Mutating an antibody against an MGMT family protein

The target is an MGMT family protein from Bacillota: MEPKNPSEPSFAQRVEEALLQVPPGRVVTYGGLALLAGRPRAARAVGMLMARNPYGELLPCHRVVSASGELSSRSFRQEQARRLRAEGVEVVDFHVDLSRYGWDGRSRS

The starting antibody Fv, with its heavy chain (HC) and light chain (LC) each numbered sequentially: VH: EVQLVESGGGLIQPGGSLRLSCAASGLTISNNYMHWVRQAPGKGLEWVSVLDLDDDIYYADSVKGRFTISRNNSKNTLYLQMNSLRAEDTAIYYCARGSATSFASWGQGTLVTVSS VL: DIQMTQSPSSVSASVGDRVTITCRASQGIKIFLAWYQQKPGKAPQLLIYAASNLYSGVPPRFSGSGSGTDFTLTITSLQPEDFASYYCQQRPSGSPATFGGGTKVEIK

Computed backbone of the complex, before any changes:
Amino acid sequence: MEPKNPSEPSFAQRVEEALLQVPPGRVVTYGGLALLAGRPRAARAVGMLMARNPYGELLPCHRVVSASGELSSRSFRQEQARRLRAEGVEVVDFHVDLSRYGWDGRSRS
Amino acid sequence: EVQLVESGGGLIQPGGSLRLSCAASGLTISNNYMHWVRQAPGKGLEWVSVLDLDDDIYYADSVKGRFTISRNNSKNTLYLQMNSLRAEDTAIYYCARGSATSFASWGQGTLVTVSS
Amino acid sequence: DIQMTQSPSSVSASVGDRVTITCRASQGIKIFLAWYQQKPGKAPQLLIYAASNLYSGVPPRFSGSGSGTDFTLTITSLQPEDFASYYCQQRPSGSPATFGGGTKVEIK
């Protein structure tokens, strides 16, 4: 296997870069991150990357929600809701209104 | 609790070889971006190498061709094989883990001295 | 290779002072810059990631700003425990990393 130097970013790195750009008070879906990372049909792969959680507190993972706006995992959803509310996001029954809080990235630029 | 413990440093003559180890606990190294960073006595930090999540490997120009980063997943251990050592390789060597772009957890370091 | 030019190389300041440290990248690196604190005999510790995000447990008197090529670390009210060396580090994804040359902050 040949090392990449200089290299093209991997899908995992593109997902990380996209997530770091989601502003406070906004959310993105797993599919939205997949689109921003250049693989629009790879929402499951994004979910698998996020589940590995190799980065701890280095990514704003609390800003990622399902396609319906539901908060992610049962074990994290209370903490996720607290973090989102601290950023001014309304969370009701562990659900976020994507029409109000969804972020589409820089698709126009 | 994340812990990274480096070992394998010591005194070696120029041209010699050493293998550094970084034993990890509280994390799985194959799920992390794993780095080696060194610091010569009294000097600043110098990045050495990374093993990315997709097994992509990058080296600093100063060590390319002489150093090899690797891991053993069953032992949860990162390695740095250092060959053709030079006096300017004398440093404390740290392993670190983080994201693709920054390093959150660091070990205590292991000293490598390359001297006649 | 992306070169990081960090300045100043040292600064003497009093408790309560505002201290500003800068890093300039030789090419654009977007927001992919981190700041570290290192005390003598210790490993570095992360302060700021992705230019402006405060790492967990870091006091709010530390802040980072910038994008592209020009980045700043600010300590708004210097405390005695802030006597240390500070390094910037860049790594856009898919590339080698580099550190700035460091800044030693000395308390008068």

Every structure and effect described here comes from computer prediction, and none is measured.

1. Can HC S99T be regarded as beneficial for engaging the target? No, it is predicted to be inconsequential. In CDR-H3, serine lies against target Y55 and L58, while threonine lies against L58 and L59. The added methyl group seems only to trade one neighbor for another, and the starting design remains the reference.

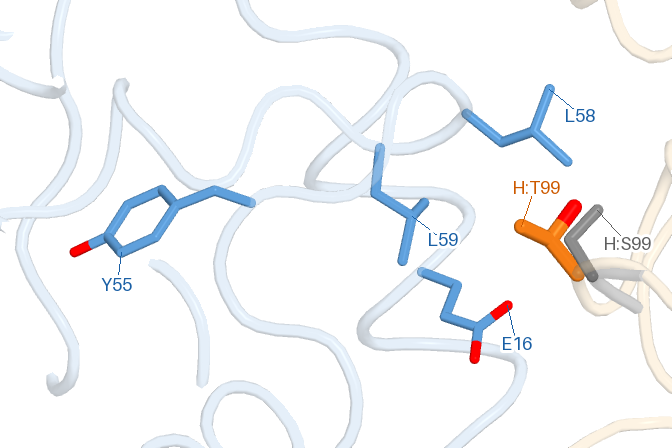
HC S99T near target E16, Y55, L58 and L59, with the old side chain gray, the new one orange and the target blue. Here and below, any dashes link polar atoms that lie close in one sampled model; a bond that most other predictions lack is treated as absent in the text.

2. What do HC S99V and LC S93G together do to predicted affinity? They raise it, and this candidate becomes the reference. Valine packs against target E57 and L58, plausibly suiting the leucine better than a polar serine does. In CDR-L3, glycine gives up serine's packing against target Q13 but still hydrogen-bonds to E17, through its backbone. The gain comes despite lost hydrogen bonds to target S10, E16 and R52, and neither mutation can be credited alone.

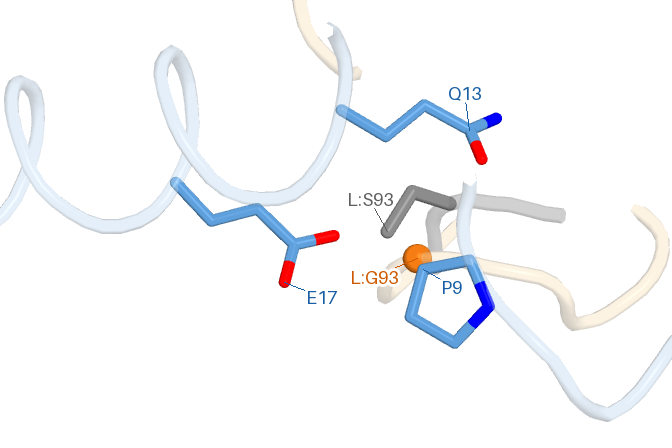
LC S93G with target P9, Q13 and E17.

3. Is HC D55G a gain, a loss or neutral for predicted binding? Neutral, so the reference stands. The CDR-H2 aspartate rests against target M1, whereas glycine makes no lasting contact. Touching the very end of the target chain appears to be worth little.

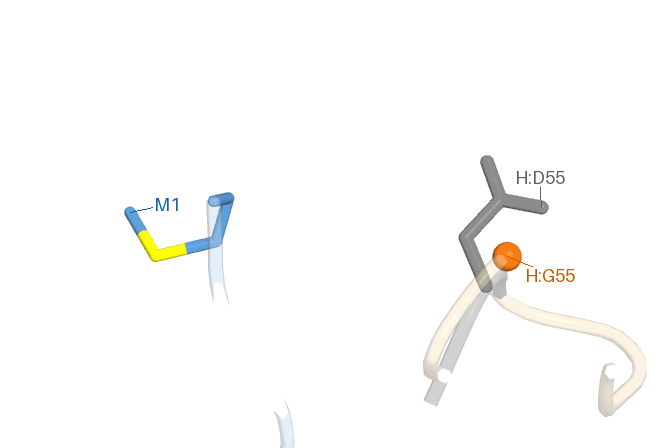
HC D55G beside target M1.

4. Do HC D55V and HC V99F make the antibody stickier? No, it is predicted to be far less sticky, and both are dropped. HC V55 still touches target M1, while HC F99 meets Y55 and L58 in place of E57 and L58. A backbone hydrogen bond between LC G94 and target S7 also disappears. Since HC position 55 tolerates glycine, the bulky ring at 99 is the likelier cause, though it is not tested alone.

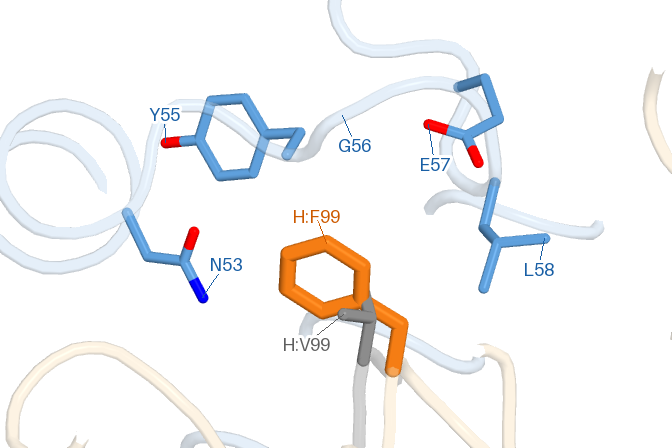
HC V99F with target N53, Y55, G56, E57 and L58.

5. Suppose LC G93L and LC G94S are introduced: what happens to binding? It is predicted to weaken, so the reference is kept. Leucine spreads over target P9, Q13, R14 and E17, and LC K30 gains a salt bridge to E17. However, the glycines' backbone hydrogen bonds to target E17 and S7 are lost, and serine only grazes the target. Added packing may be a poor exchange for letting the CDR-L3 backbone approach closely.

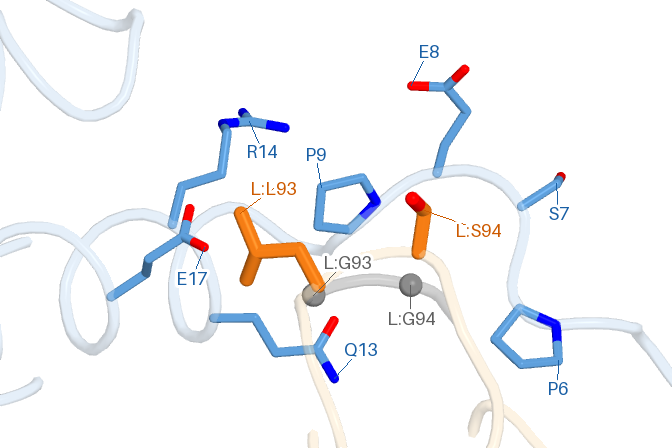
LC G93L and G94S with target P6 through P9, Q13, R14 and E17.

6. Is the LC K30I candidate expected to bind better or worse than the reference? Neither; it is about the same and is not kept. Lysine and isoleucine at this CDR-L1 position both just brush target Q21, which may explain why removing the charge matters so little.

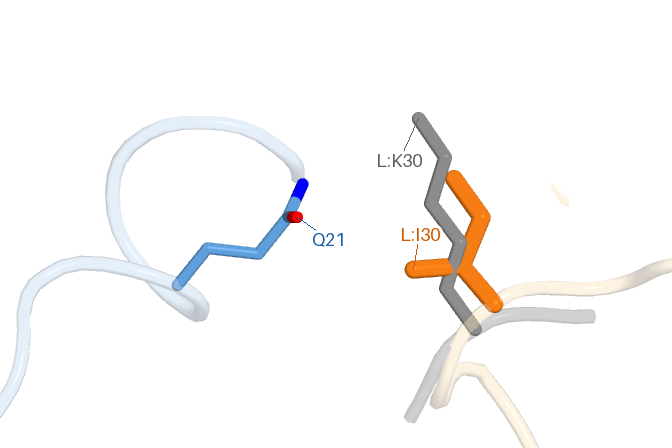
LC K30I next to target Q21.

7. Does LC P92R benefit engagement of the target? Yes, it is predicted to help, and it joins the reference. Both proline and arginine in CDR-L3 make only glancing contact with target E17, and the backbone bond from LC G94 to target S7 is lost. A positive charge near the glutamate or a freer loop might contribute, but no salt bridge appears, and the contacts leave the gain unexplained.

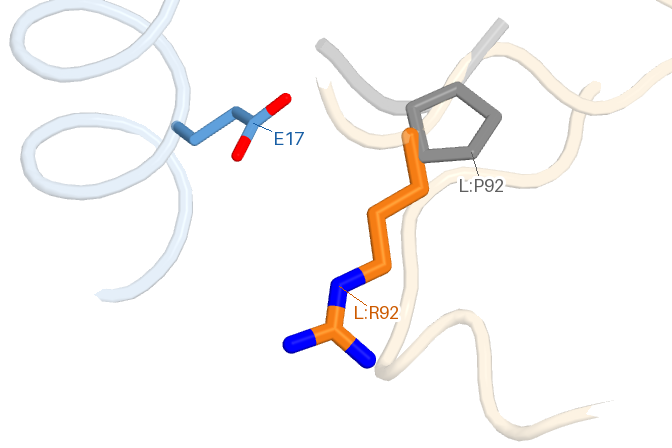
LC P92R near target E17.

8. How does HC L53M affect predicted affinity? It leaves it essentially unchanged, and leucine stays. In CDR-H2, leucine skims target A12, E16, L49 and R52, while the more flexible methionine settles against R52. That firmer contact apparently adds little.

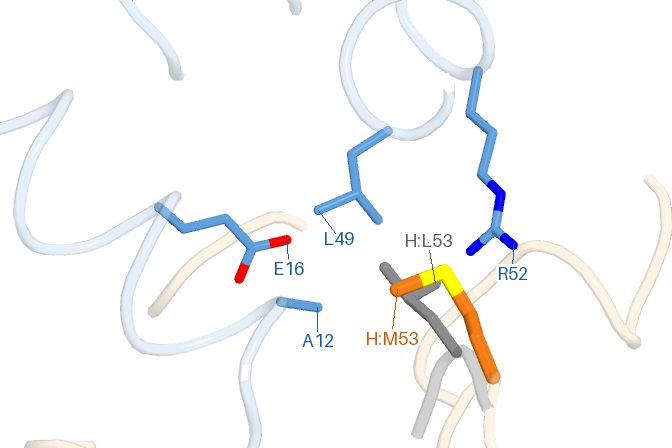
HC L53M among target A12, E16, L49 and R52.

9. Does LC G94F count as a gain, a loss or neutral for binding? A predicted loss, so glycine is retained. Glycine sits lightly against target P6, E8, P9 and Q13, and phenylalanine packs against S7 and P9. As with the candidate carrying serine here, a larger residue fares worse. This suggests that CDR-L3 needs glycine's small size or backbone freedom beside the target's N-terminal loop.

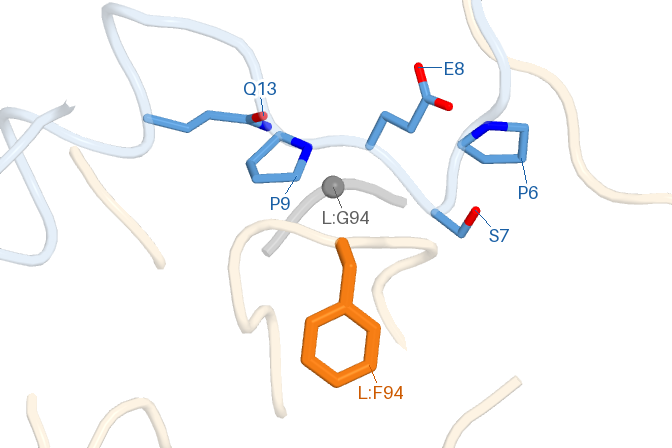
LC G94F with target P6 through P9 and Q13.

10. Is the antibody stickier with HC Y58F and HC R97Y? No, it is modelled as about equally sticky, and the reference holds. Tyrosine at CDR-H2 position 58 covers target K4, N5 and P6, but phenylalanine keeps only P6. In CDR-H3, arginine's salt bridge to target E57 gives way to a tyrosine with no stable contact. New contacts elsewhere, including a hydrogen bond from HC Y33 to the target Q13 backbone, may compensate.

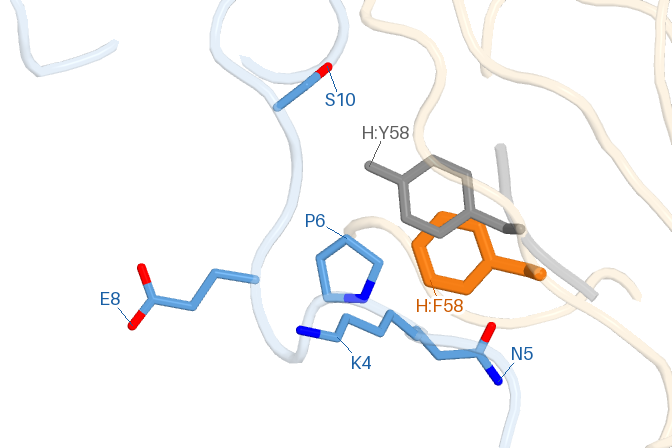
HC Y58F with target K4, N5, P6, E8 and S10.

11. If HC N32Y and LC K30I are introduced, what happens to binding? It is predicted to improve, making this the new reference. In CDR-H1, asparagine has no steady partner, while tyrosine just reaches target E57. Isoleucine now packs against target Q21, and the backbone bond between LC G94 and target S7 returns. LC K30I alone is neutral on an earlier reference, so the gain could stem from the tyrosine, the pairing or the changed background.

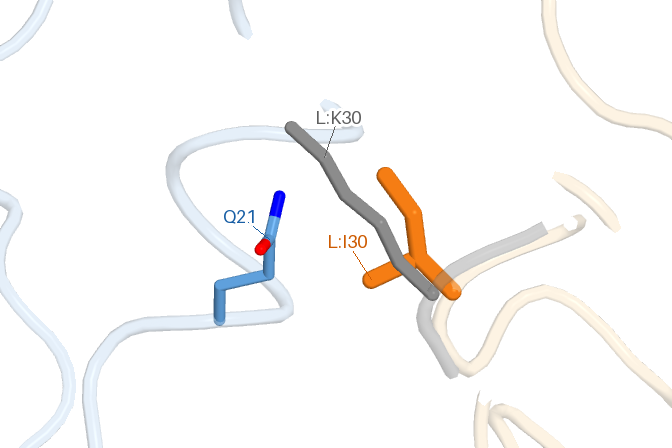
LC K30I beside target Q21.

12. Would a candidate with HC Y32N and HC Y33N bind better or worse? Worse than the reference, by prediction, so both tyrosines stay. HC Y33 in CDR-H1 packs against target Q13 and E16 and hydrogen-bonds to E16; the shorter asparagine does neither. Position 32 also loses its light touch on target E57, and a new salt bridge from HC D54 to target R52 does not make up the difference. Losing HC Y33 probably matters, but the other mutation undoes part of the previous gain.

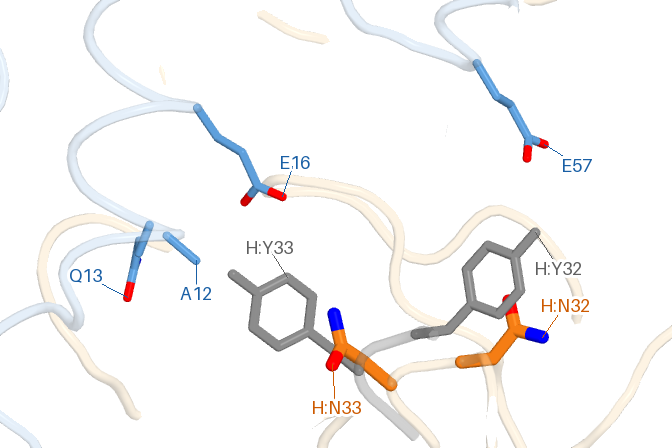
HC Y32N and Y33N with target A12, Q13, E16 and E57.

13. Can HC L53T with HC A100S be considered beneficial? No, the pair is predicted to be detrimental and is discarded. Threonine replaces leucine's faint contacts with a hydrogen bond to target R52. In CDR-H3, serine packs against target E16 and L59 just as alanine does, while light-chain contacts with target Q21 and S7 fall away. A hydroxyl beside target L59 may be unwelcome, although either mutation could be responsible.

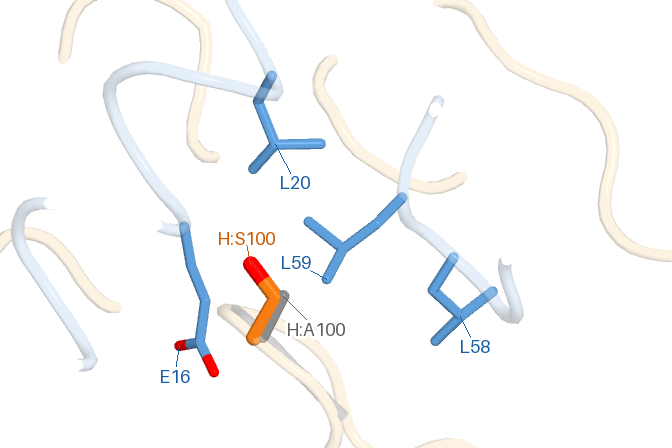
HC A100S with target E16, L20, L58 and L59.

14. What do HC L53Q and HC D54N do to predicted affinity? They leave it about where it is, and the reference is unchanged. Glutamine packs against target R52, as methionine does, and neither aspartate nor asparagine at 54 holds a contact. This part of CDR-H2 seems able to accept a long polar side chain and the loss of a charge.

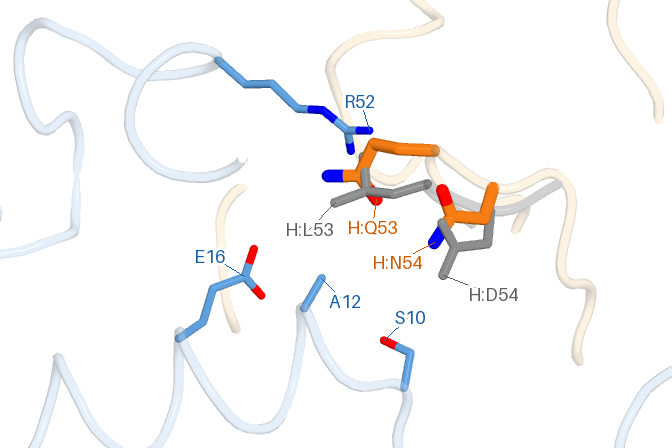
HC L53Q and D54N with target S10, A12, E16 and R52.

15. Are HC Y33L and HC D52T together a gain, a loss or neutral? A large predicted loss, and neither is kept. Leucine reproduces neither tyrosine's packing against target Q13 and E16 nor its hydrogen bond. In CDR-H2, threonine loses aspartate's slight contact with Q13, and contacts with target K4 and P6 vanish elsewhere. Both candidates lacking HC Y33 fare worse, which points to its ring and hydroxyl as important, though each carries a second mutation.

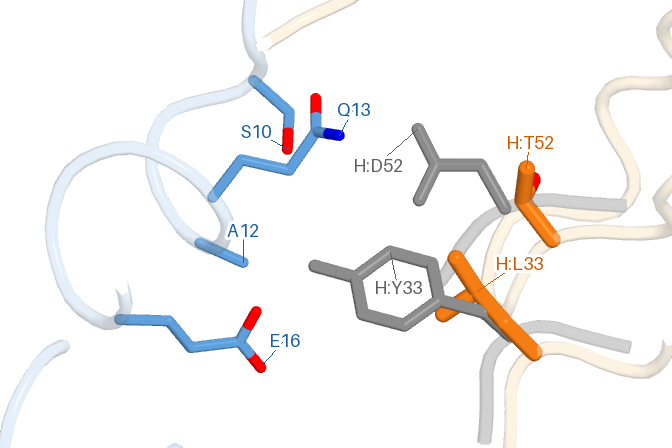
HC Y33L and D52T with target S10, A12, Q13 and E16.

The best design is candidate 11, which carries HC N32Y and S99V with LC K30I, P92R and S93G. It is predicted to bind far better than the starting design, and its interface is modelled with confidence.

Its sequence is: VH: EVQLVESGGGLIQPGGSLRLSCAASGLTISNYYMHWVRQAPGKGLEWVSVLDLDDDIYYADSVKGRFTISRNNSKNTLYLQMNSLRAEDTAIYYCARGVATSFASWGQGTLVTVSS VL: DIQMTQSPSSVSASVGDRVTITCRASQGIIIFLAWYQQKPGKAPQLLIYAASNLYSGVPPRFSGSGSGTDFTLTITSLQPEDFASYYCQQRRGGSPATFGGGTKVEIK

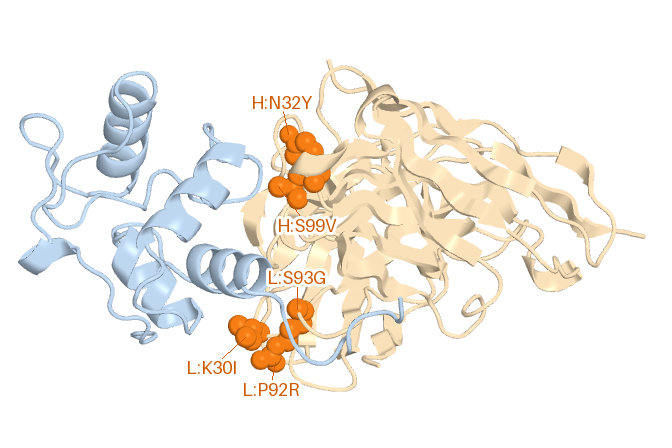
The final complex, with the target pale blue, the antibody pale orange and side chains that differ from the start as orange spheres.

Along the target helix, the predictions favor tyrosine at HC 33, packing against Q13 and E16 and hydrogen-bonding to E16. Nonpolar LC I30, I31 and F32 cover target Q21, with F32 also reaching E17 and L20. Around target E57, L58 and L59, they favor compact nonpolar residues at HC 99 and 100, while LC L46, Y49 and Y55 pack against L58. HC R97 pairs with target E57, but appears replaceable.

Beside the target's N-terminal loop and E17, the predictions favor glycine at LC 93 and 94, with backbone hydrogen bonds from LC 93 to 95 reaching target E17, S7 and P6. HC D56 forms a salt bridge with target K4, and HC Y58 packs against K4 and P6. Arginine at LC 92 is preferred to proline for unclear reasons.

The predictions argue against enlarging the CDR-L3 glycines and, less certainly because the mutations come in pairs, against replacing HC Y33, putting a bulky ring at HC 99 or adding a hydroxyl at HC 100. Contacts with target M1 or R52 bring no evident benefit.